Side-chain swaps in an antibody Fv modelled against the copper chaperone CopZ

The target was the copper chaperone CopZ from Desulfotruncus, or possibly one domain of it. Its site comprised a helical face from Ile64 to Glu74, a loop and a strand running on to Asp83, and the nearby Glu18, Lys20, Gly21 and Asp27.

Target sequence: MSEYNHMGVPVVKSVLFEVKGMNTPEDRINVMNAIHKYSGVLFIDVNMHEEKVKVDYDPNNITIGDMCRYIESENYIVDVLSDS

Starting Fv: VH: EVQLQQSGAELVRPGASVKLSCTASGFTITNASMHWVKQRPEQGLEWIGRIVPKRNYIEYDPSFQGKATITADTSSNTAYLELSSLTSEDTAVYYCTRTEAGGEAPMDYWGQGTSVTVSS VL: DIQMTQSPASLSASVGETVTITCRASGNVYDNLAWYQQKQGKSPQLLVYNADDLEDGVPSRFSGSGSGTQYSLKINSLQPEDFGSYYCQHYLGLRSWTFGGGTKLEVK

Folding the sequences together gives this model.
Amino acid sequence: MSEYNHMGVPVVKSVLFEVKGMNTPEDRINVMNAIHKYSGVLFIDVNMHEEKVKVDYDPNNITIGDMCRYIESENYIVDVLSDS
Amino acid sequence: EVQLQQSGAELVRPGASVKLSCTASGFTITNASMHWVKQRPEQGLEWIGRIVPKRNYIEYDPSFQGKATITADTSSNTAYLELSSLTSEDTAVYYCTRTEAGGEAPMDYWGQGTSVTVSS
Amino acid sequence: DIQMTQSPASLSASVGETVTITCRASGNVYDNLAWYQQKQGKSPQLLVYNADDLEDGVPSRFSGSGSGTQYSLKINSLQPEDFGSYYCQHYLGLRSWTFGGGTKLEVK
């Protein structure tokens, strides 16, 4: 479902993931690449210490479920902590 | 061809322990997630837990905490399920199954199942 | 954790009929949902994954649909080999990968 604000600008949504298995700088890169492989991702913040990944995205181009599956395809364990 | 070969049927006494095995061929368990599923006679499927060897991660359903221990030996490509303090409620068929790390396929290959019977 | 409520628990149908089995999750599973078939005396087999993706080799008369918390498996034009039990399951990350209670599909 496409979402636009009253100015006709697409609504950006956010999701916060918990991601287990990120232990090295290569893991940060792998997770970012998995999420960025497809269009619709606007911003990624990876916090290795807290094991959290925040993503701002365009829901018209990518879904939360897609992102979960992309990250898990690299053998990380992903859960959704919150979405907006 | 992917196959999961499970160990043979077990007849055990209450209070004992049993260790079941699941040997994989056609893939390496290092790059997969290995799961165990319980099915009591004439009942549904219950997820016990999983092991993800590449990430050294093991997870259990809360109802199996303290009952089940899942391990893996990557050198023999084998996953294990140990059940402790057996009671009649543990009488079931136990399946091993995998999820492929490179896909979003859930449990795409299943072992043949191991029957465990707990009797006095 | 997410509870999976599957309905109906049992269903009688004739060959050639179309049936629908439903699964309701107590929380959003973000299309991380699969359907399995288990014939009597055999291991479960994957039919549908990611809510609506058909596993290779599964007949096209099977289809999955849904999103969020509500999902369905539809079987068009039932065949004799389709009778058995069906289970939904979610596989969302750090939660128990719970199965629905099952639906036993019997010949009428």

All structures and all verdicts on binding came from computation rather than measurement. Numbering is sequential along each chain, with no antibody scheme applied. Each variant was compared with the reference, the best design up to that point.

1. Light-chain Y30A left the Fv a weaker predicted binder. In CDR-L1, Tyr30 had rested against target Ile64 and Val80 and hydrogen-bonded to Asp83, while its backbone bonded to Arg69. Alanine kept no stable contact and the pose shifted, suggesting that the ring helped to seat the antibody.

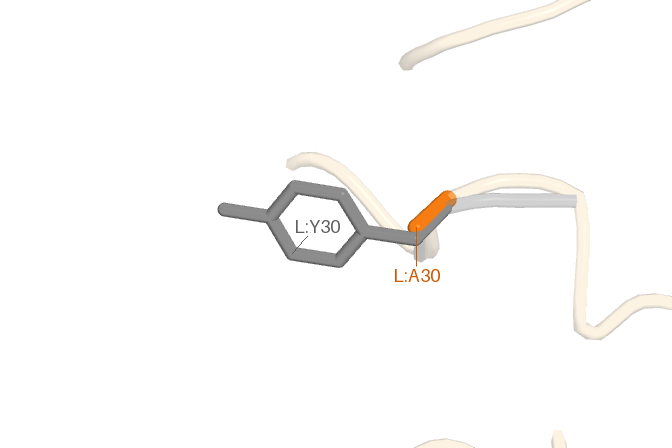
Light-chain Y30A with the old binder laid onto the new pose, the old side chain gray and the new orange; target residues, blue in other close-ups, are too distant to be drawn. Here and below, any dashes link polar atoms that lie close in one sampled model; a bond that most other predictions lack is treated as absent in the text.

2. According to the prediction, the light-chain N32D variant bound worse than the reference. Asn32, also in CDR-L1, had grazed target Gly65, Cys68 and Arg69. Aspartate lost even this and formed no salt bridge with Arg69, so its charge apparently went unrewarded.

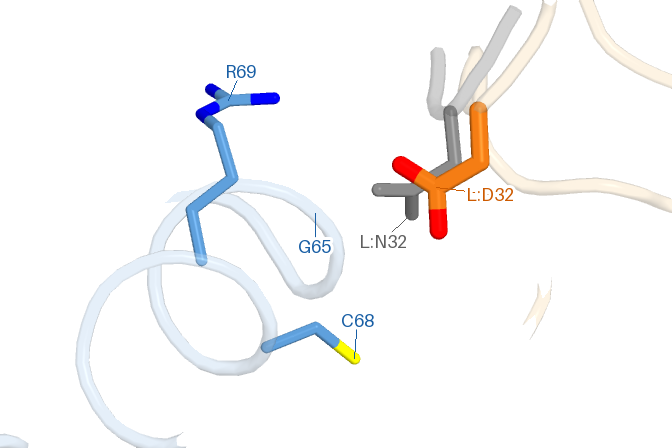
Light-chain N32D with target Gly65, Cys68 and Arg69.

3. Heavy-chain Y57T was expected to impair binding. The CDR-H2 tyrosine had lain against target Ile77, whereas threonine met Lys20 instead. Heavy-chain Arg50 took up contact with Ile77 as Arg55 lost it, but an aromatic ring seemed the better cover for this hydrophobic residue.

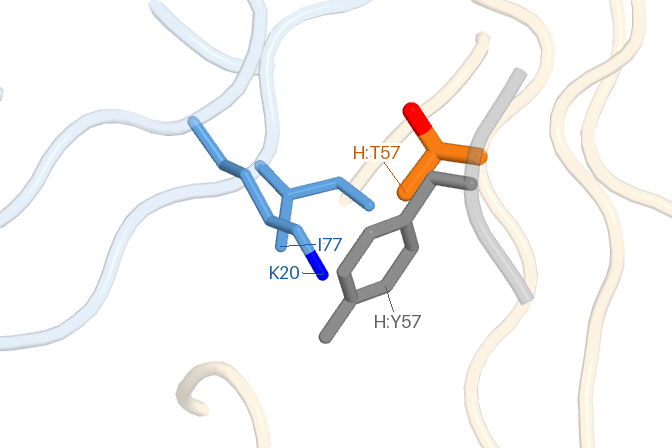
Heavy-chain Y57T with target Lys20 and Ile77.

4. Against the reference, the light-chain L94S variant won on predicted affinity and was carried forward. In CDR-L3, leucine had pressed against target Glu18, Lys20, Ile77 and Asp79. Serine traded this packing for a hydrogen bond to Asp79, and heavy-chain Val52 reached target Asn75. A small polar group may have suited these largely charged surroundings better.

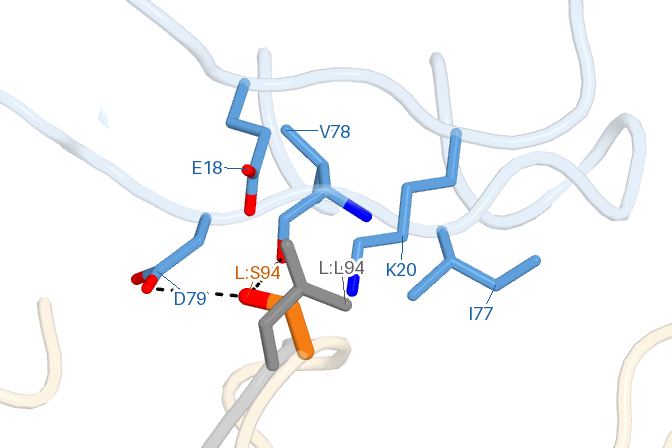
Light-chain L94S with target Glu18, Lys20, Ile77, Val78 and Asp79.

5. Introducing heavy-chain G102S was predicted to lower binding sharply. The CDR-H3 glycine had formed a backbone-to-backbone hydrogen bond with target Ser73, which serine merely brushed. Heavy-chain Arg55 also withdrew from target Gly21 and Ile77. These changes did not clearly account for so large a penalty.

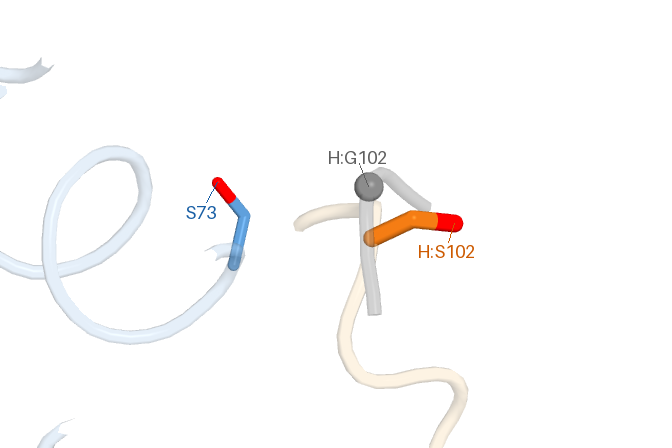
Heavy-chain G102S with target Ser73.

6. Modelling suggested that, upon light-chain N32L+S94R, the Fv roughly retained its affinity, and the reference stood. Leu32 settled against target Cys68 and Arg69. Arg94 gave up the hydrogen bond to Asp79, lay across the patch once covered by leucine and formed a salt bridge with Glu18, but came near the like charge of Lys20. The tie could have concealed opposing effects.

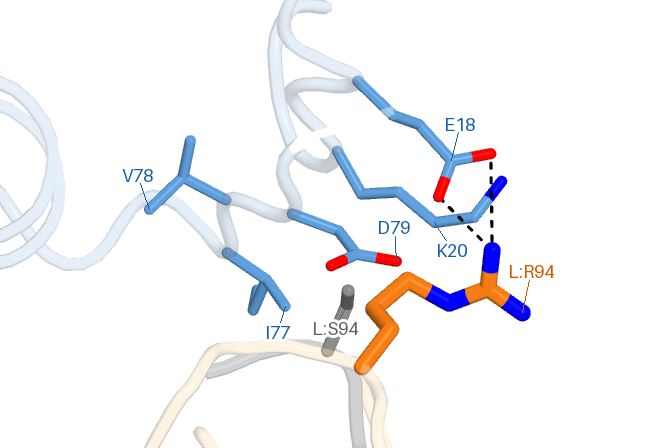
Light-chain S94R with target Glu18, Lys20, Ile77, Val78 and Asp79.

7. Heavy-chain S33R yielded a weaker binder in the model. The CDR-H1 serine had only skimmed target Asn75, while arginine made a salt bridge with Glu72 and a hydrogen bond to the Tyr76 backbone. However, heavy-chain Arg55 left Gly21 and Ile77, and the light-chain Tyr30 backbone released Arg69. The added bulk perhaps cost more than its bonds returned.

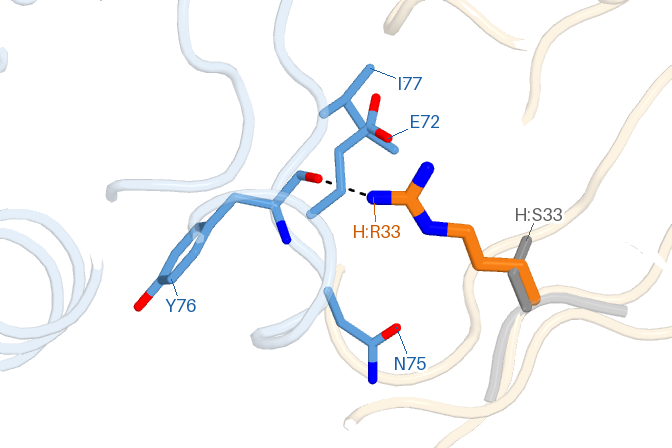
Heavy-chain S33R with target Glu72, Asn75, Tyr76 and Ile77.

8. The light-chain N50Y+S94P variant was predicted to bind far worse than the reference. In CDR-L2, Tyr50 kept the asparagine's contact with target Arg69 and added a hydrogen bond to its backbone. Pro94 lay against Lys20, Ile77 and Asp79 but could not donate serine's hydrogen bond, and heavy-chain Gly102 switched its backbone bond from Ser73 to Asn75. Neither swap could be blamed individually.

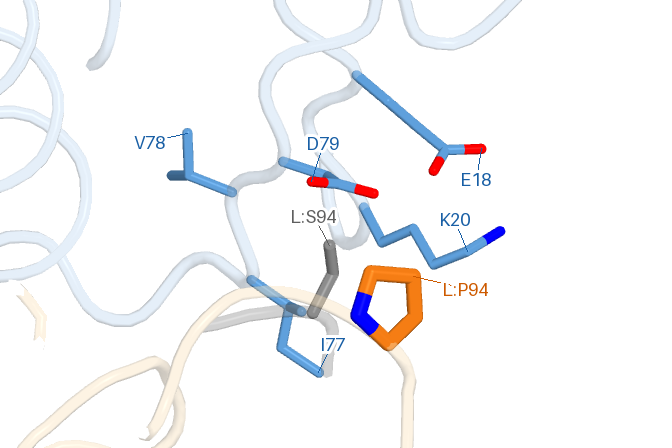
Light-chain S94P with target Glu18, Lys20, Ile77, Val78 and Asp79.

9. Heavy-chain N31D severely impaired computed binding. The faint contact of this CDR-H1 residue with target Asn75 vanished, heavy-chain Val52 and Arg55 lost packing, and heavy-chain Glu104 approached the like-charged target Glu72. Extra negative charge may have been unwelcome near this acidic part of the site.

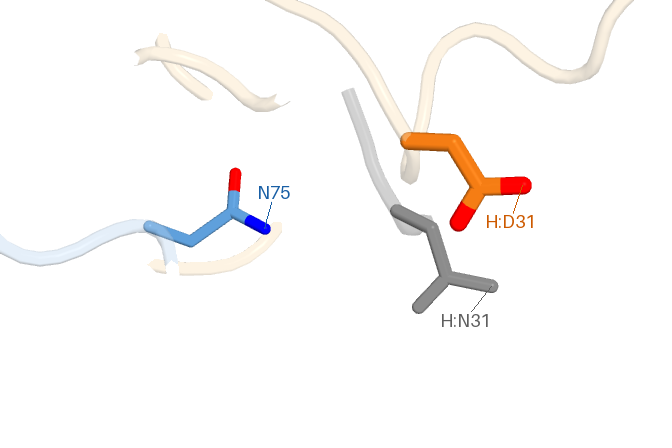
Heavy-chain N31D with target Asn75.

10. Light-chain N32L alone beat the reference on predicted affinity and was retained. Leucine fitted against target Gly65, Cys68 and Arg69, which asparagine had scarcely reached, although the light-chain Tyr30 backbone lost its bond to Arg69. A nonpolar side chain apparently suited this helical surface. The result also implied that S94R had cancelled this benefit in variant 6.

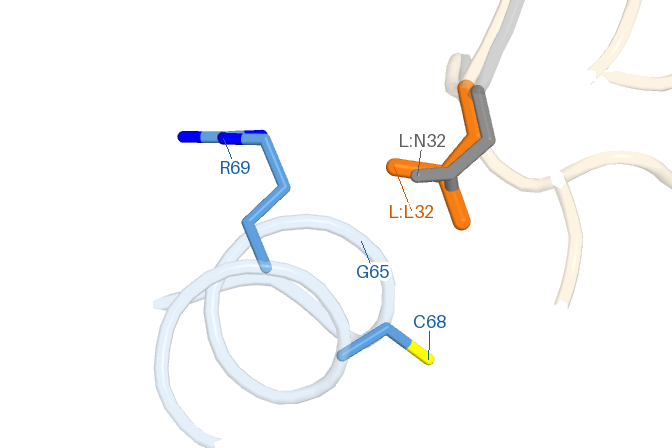
Light-chain N32L with target Gly65, Cys68 and Arg69.

11. Introducing light-chain Y30F was expected to leave binding essentially intact, and tyrosine was kept. Phenylalanine preserved the packing on target Ile64 and Val80 while forgoing the hydrogen bond to Asp83. Together with Y30A, this indicated that the ring mattered more than the hydroxyl.

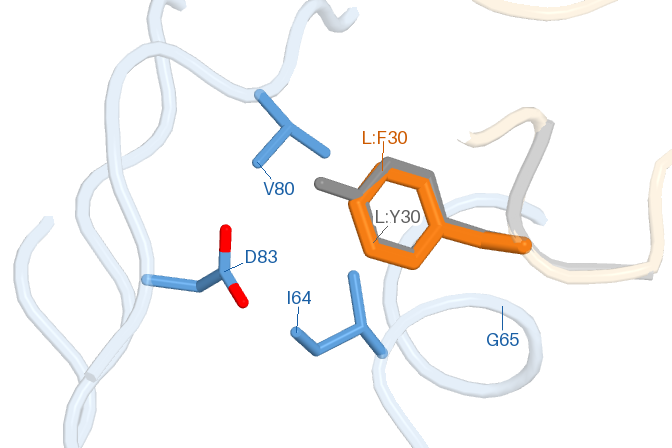
Light-chain Y30F with target Ile64, Gly65, Val80 and Asp83.

12. Modelling suggested that, upon heavy-chain N31D, the reference now carrying light-chain Leu32 lost affinity, though less steeply than in variant 9. Aspartate kept the marginal contact with target Asn75, while heavy-chain Ala101 met Ser73 and Gly102 lost its bond there. A penalty on both backgrounds was consistent with an unfavorable charge, although no direct repulsion involving Asp31 appeared.

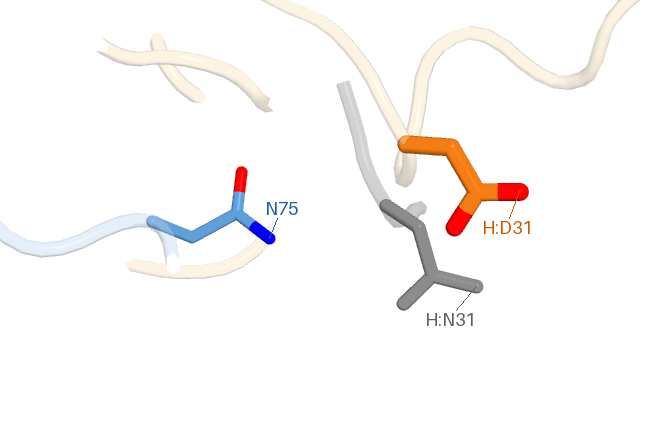
Heavy-chain N31D with target Asn75.

13. Heavy-chain R50E left the Fv a much weaker predicted binder. The CDR-H2 arginine had formed a salt bridge with target Glu72. With glutamate, the antibody adopted a different pose, in which Glu50 touched and hydrogen-bonded to target His49. Reversing the charge opposite Glu72 presumably made the original arrangement unfavorable.

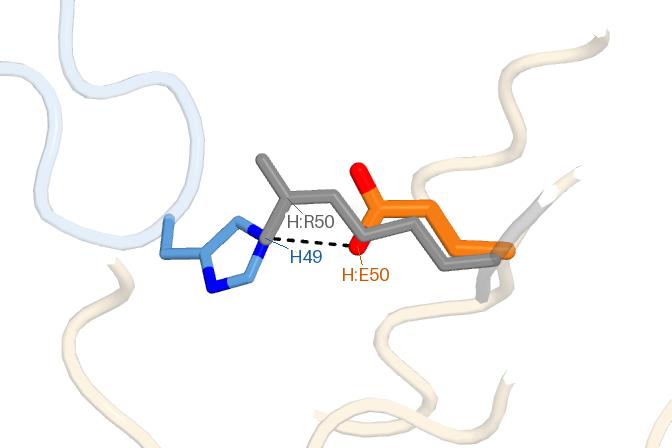
Heavy-chain R50E with target His49, the old binder laid onto the new pose.

14. According to the prediction, the light-chain G93D variant bound far worse than the reference. The CDR-L3 glycine had paired its backbone with that of target Val78. Aspartate still hydrogen-bonded to the Val78 backbone but placed its charge near Glu72, as did heavy-chain Glu104, and light-chain Ser94 lost its bond to Asp79. Repulsion and crowding were both plausible causes.

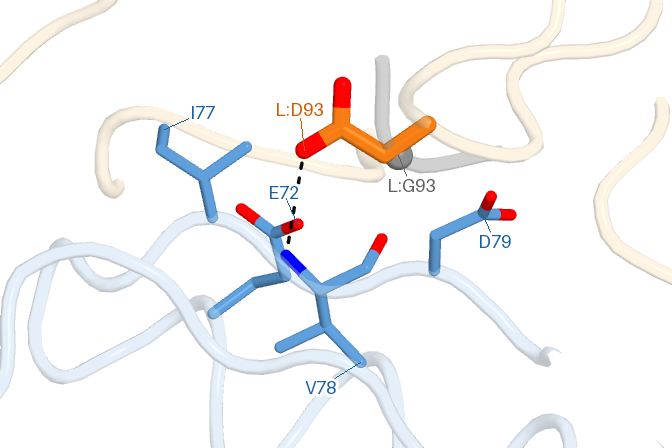
Light-chain G93D with target Glu72, Ile77, Val78 and Asp79.

15. Heavy-chain G102K + light-chain V29I was predicted to improve binding, and the pair entered the reference. Lys102 lost the backbone bond to target Ser73 and only brushed Ser73 and Glu74, while light-chain residue 29 had no stable target contact before or after. Light-chain Ser94 exchanged its bond to Asp79 for a backbone pairing with Val78. Positive charge near Glu74 or a subtly reshaped CDR-L1 might have helped, but neither swap was tested alone. Losing the Ser73 bond, as G102S also had, was evidently not decisive in itself.

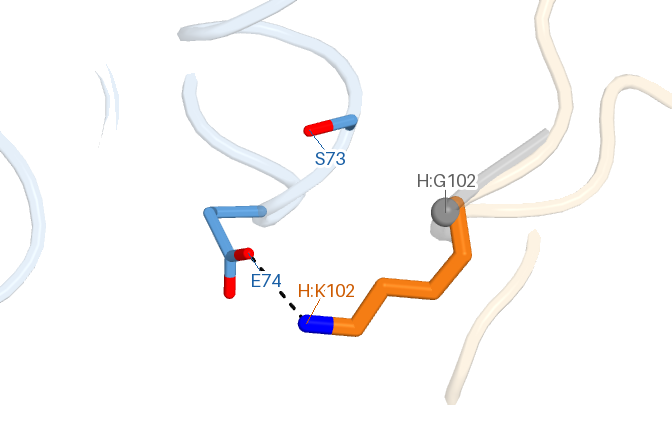
Heavy-chain G102K with target Ser73 and Glu74.

16. Against the reference, the light-chain L92Q variant lost on predicted affinity. Both side chains made only glancing contact with target Cys68, Val78, Asp79 and Val80. Nearby, light-chain Gly93 and Ser94 gained hydrogen bonds to Glu72 and Asp79 respectively, but Ser94 lost its pairing with Val78 and Arg95 its salt bridge with Asp79. Leucine may therefore have acted indirectly, by holding CDR-L3 in position.

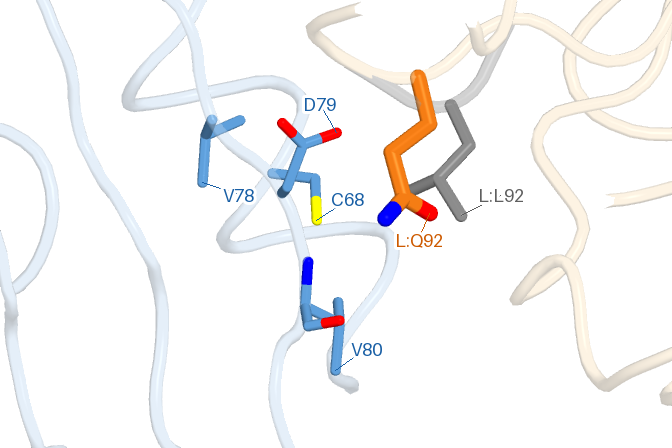
Light-chain L92Q with target Cys68, Val78, Asp79 and Val80.

The best design overall was variant 15, carrying heavy-chain G102K and light-chain V29I+N32L+L94S. It was predicted to bind far better than the starting Fv, with a confidently modelled interface.

Final Fv: VH: EVQLQQSGAELVRPGASVKLSCTASGFTITNASMHWVKQRPEQGLEWIGRIVPKRNYIEYDPSFQGKATITADTSSNTAYLELSSLTSEDTAVYYCTRTEAKGEAPMDYWGQGTSVTVSS VL: DIQMTQSPASLSASVGETVTITCRASGNIYDLLAWYQQKQGKSPQLLVYNADDLEDGVPSRFSGSGSGTQYSLKINSLQPEDFGSYYCQHYLGSRSWTFGGGTKLEVK

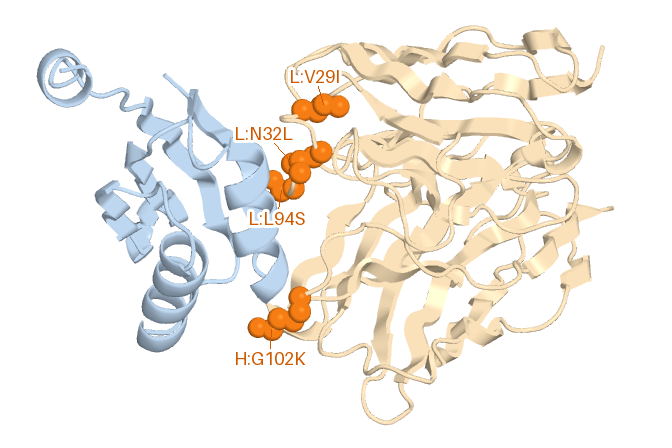
The whole final complex, with the target pale blue, the binder pale orange and the side chains that differ from the start as orange spheres.

On the light chain, the predictions favored an aromatic ring at position 30 over target Ile64 and Val80, and leucine at 32 against Gly65, Cys68 and Arg69. Along the target strand they favored leucine at 92, glycine at 93 and a small polar serine at 94. On the heavy chain, they favored arginine at 50 opposite Glu72 and tyrosine at 57 over Ile77, with lysine at 102 supported only alongside light-chain Ile29. Heavy-chain Arg55, bridging to Asp27 and gripping the loop around Asn75, and light-chain Arg95, paired with Asp79, also carried the modelled interface, but neither was swapped.

The clearest thing to avoid was added negative charge, which lowered predicted binding at heavy-chain positions 31 and 50 and light-chain positions 32 and 93. Positive charge was no general remedy, since arginine at heavy-chain 33 or light-chain 94 formed a salt bridge without apparent benefit. Serine at heavy-chain 102 and the light-chain N50Y+S94P pair were also strongly disfavored.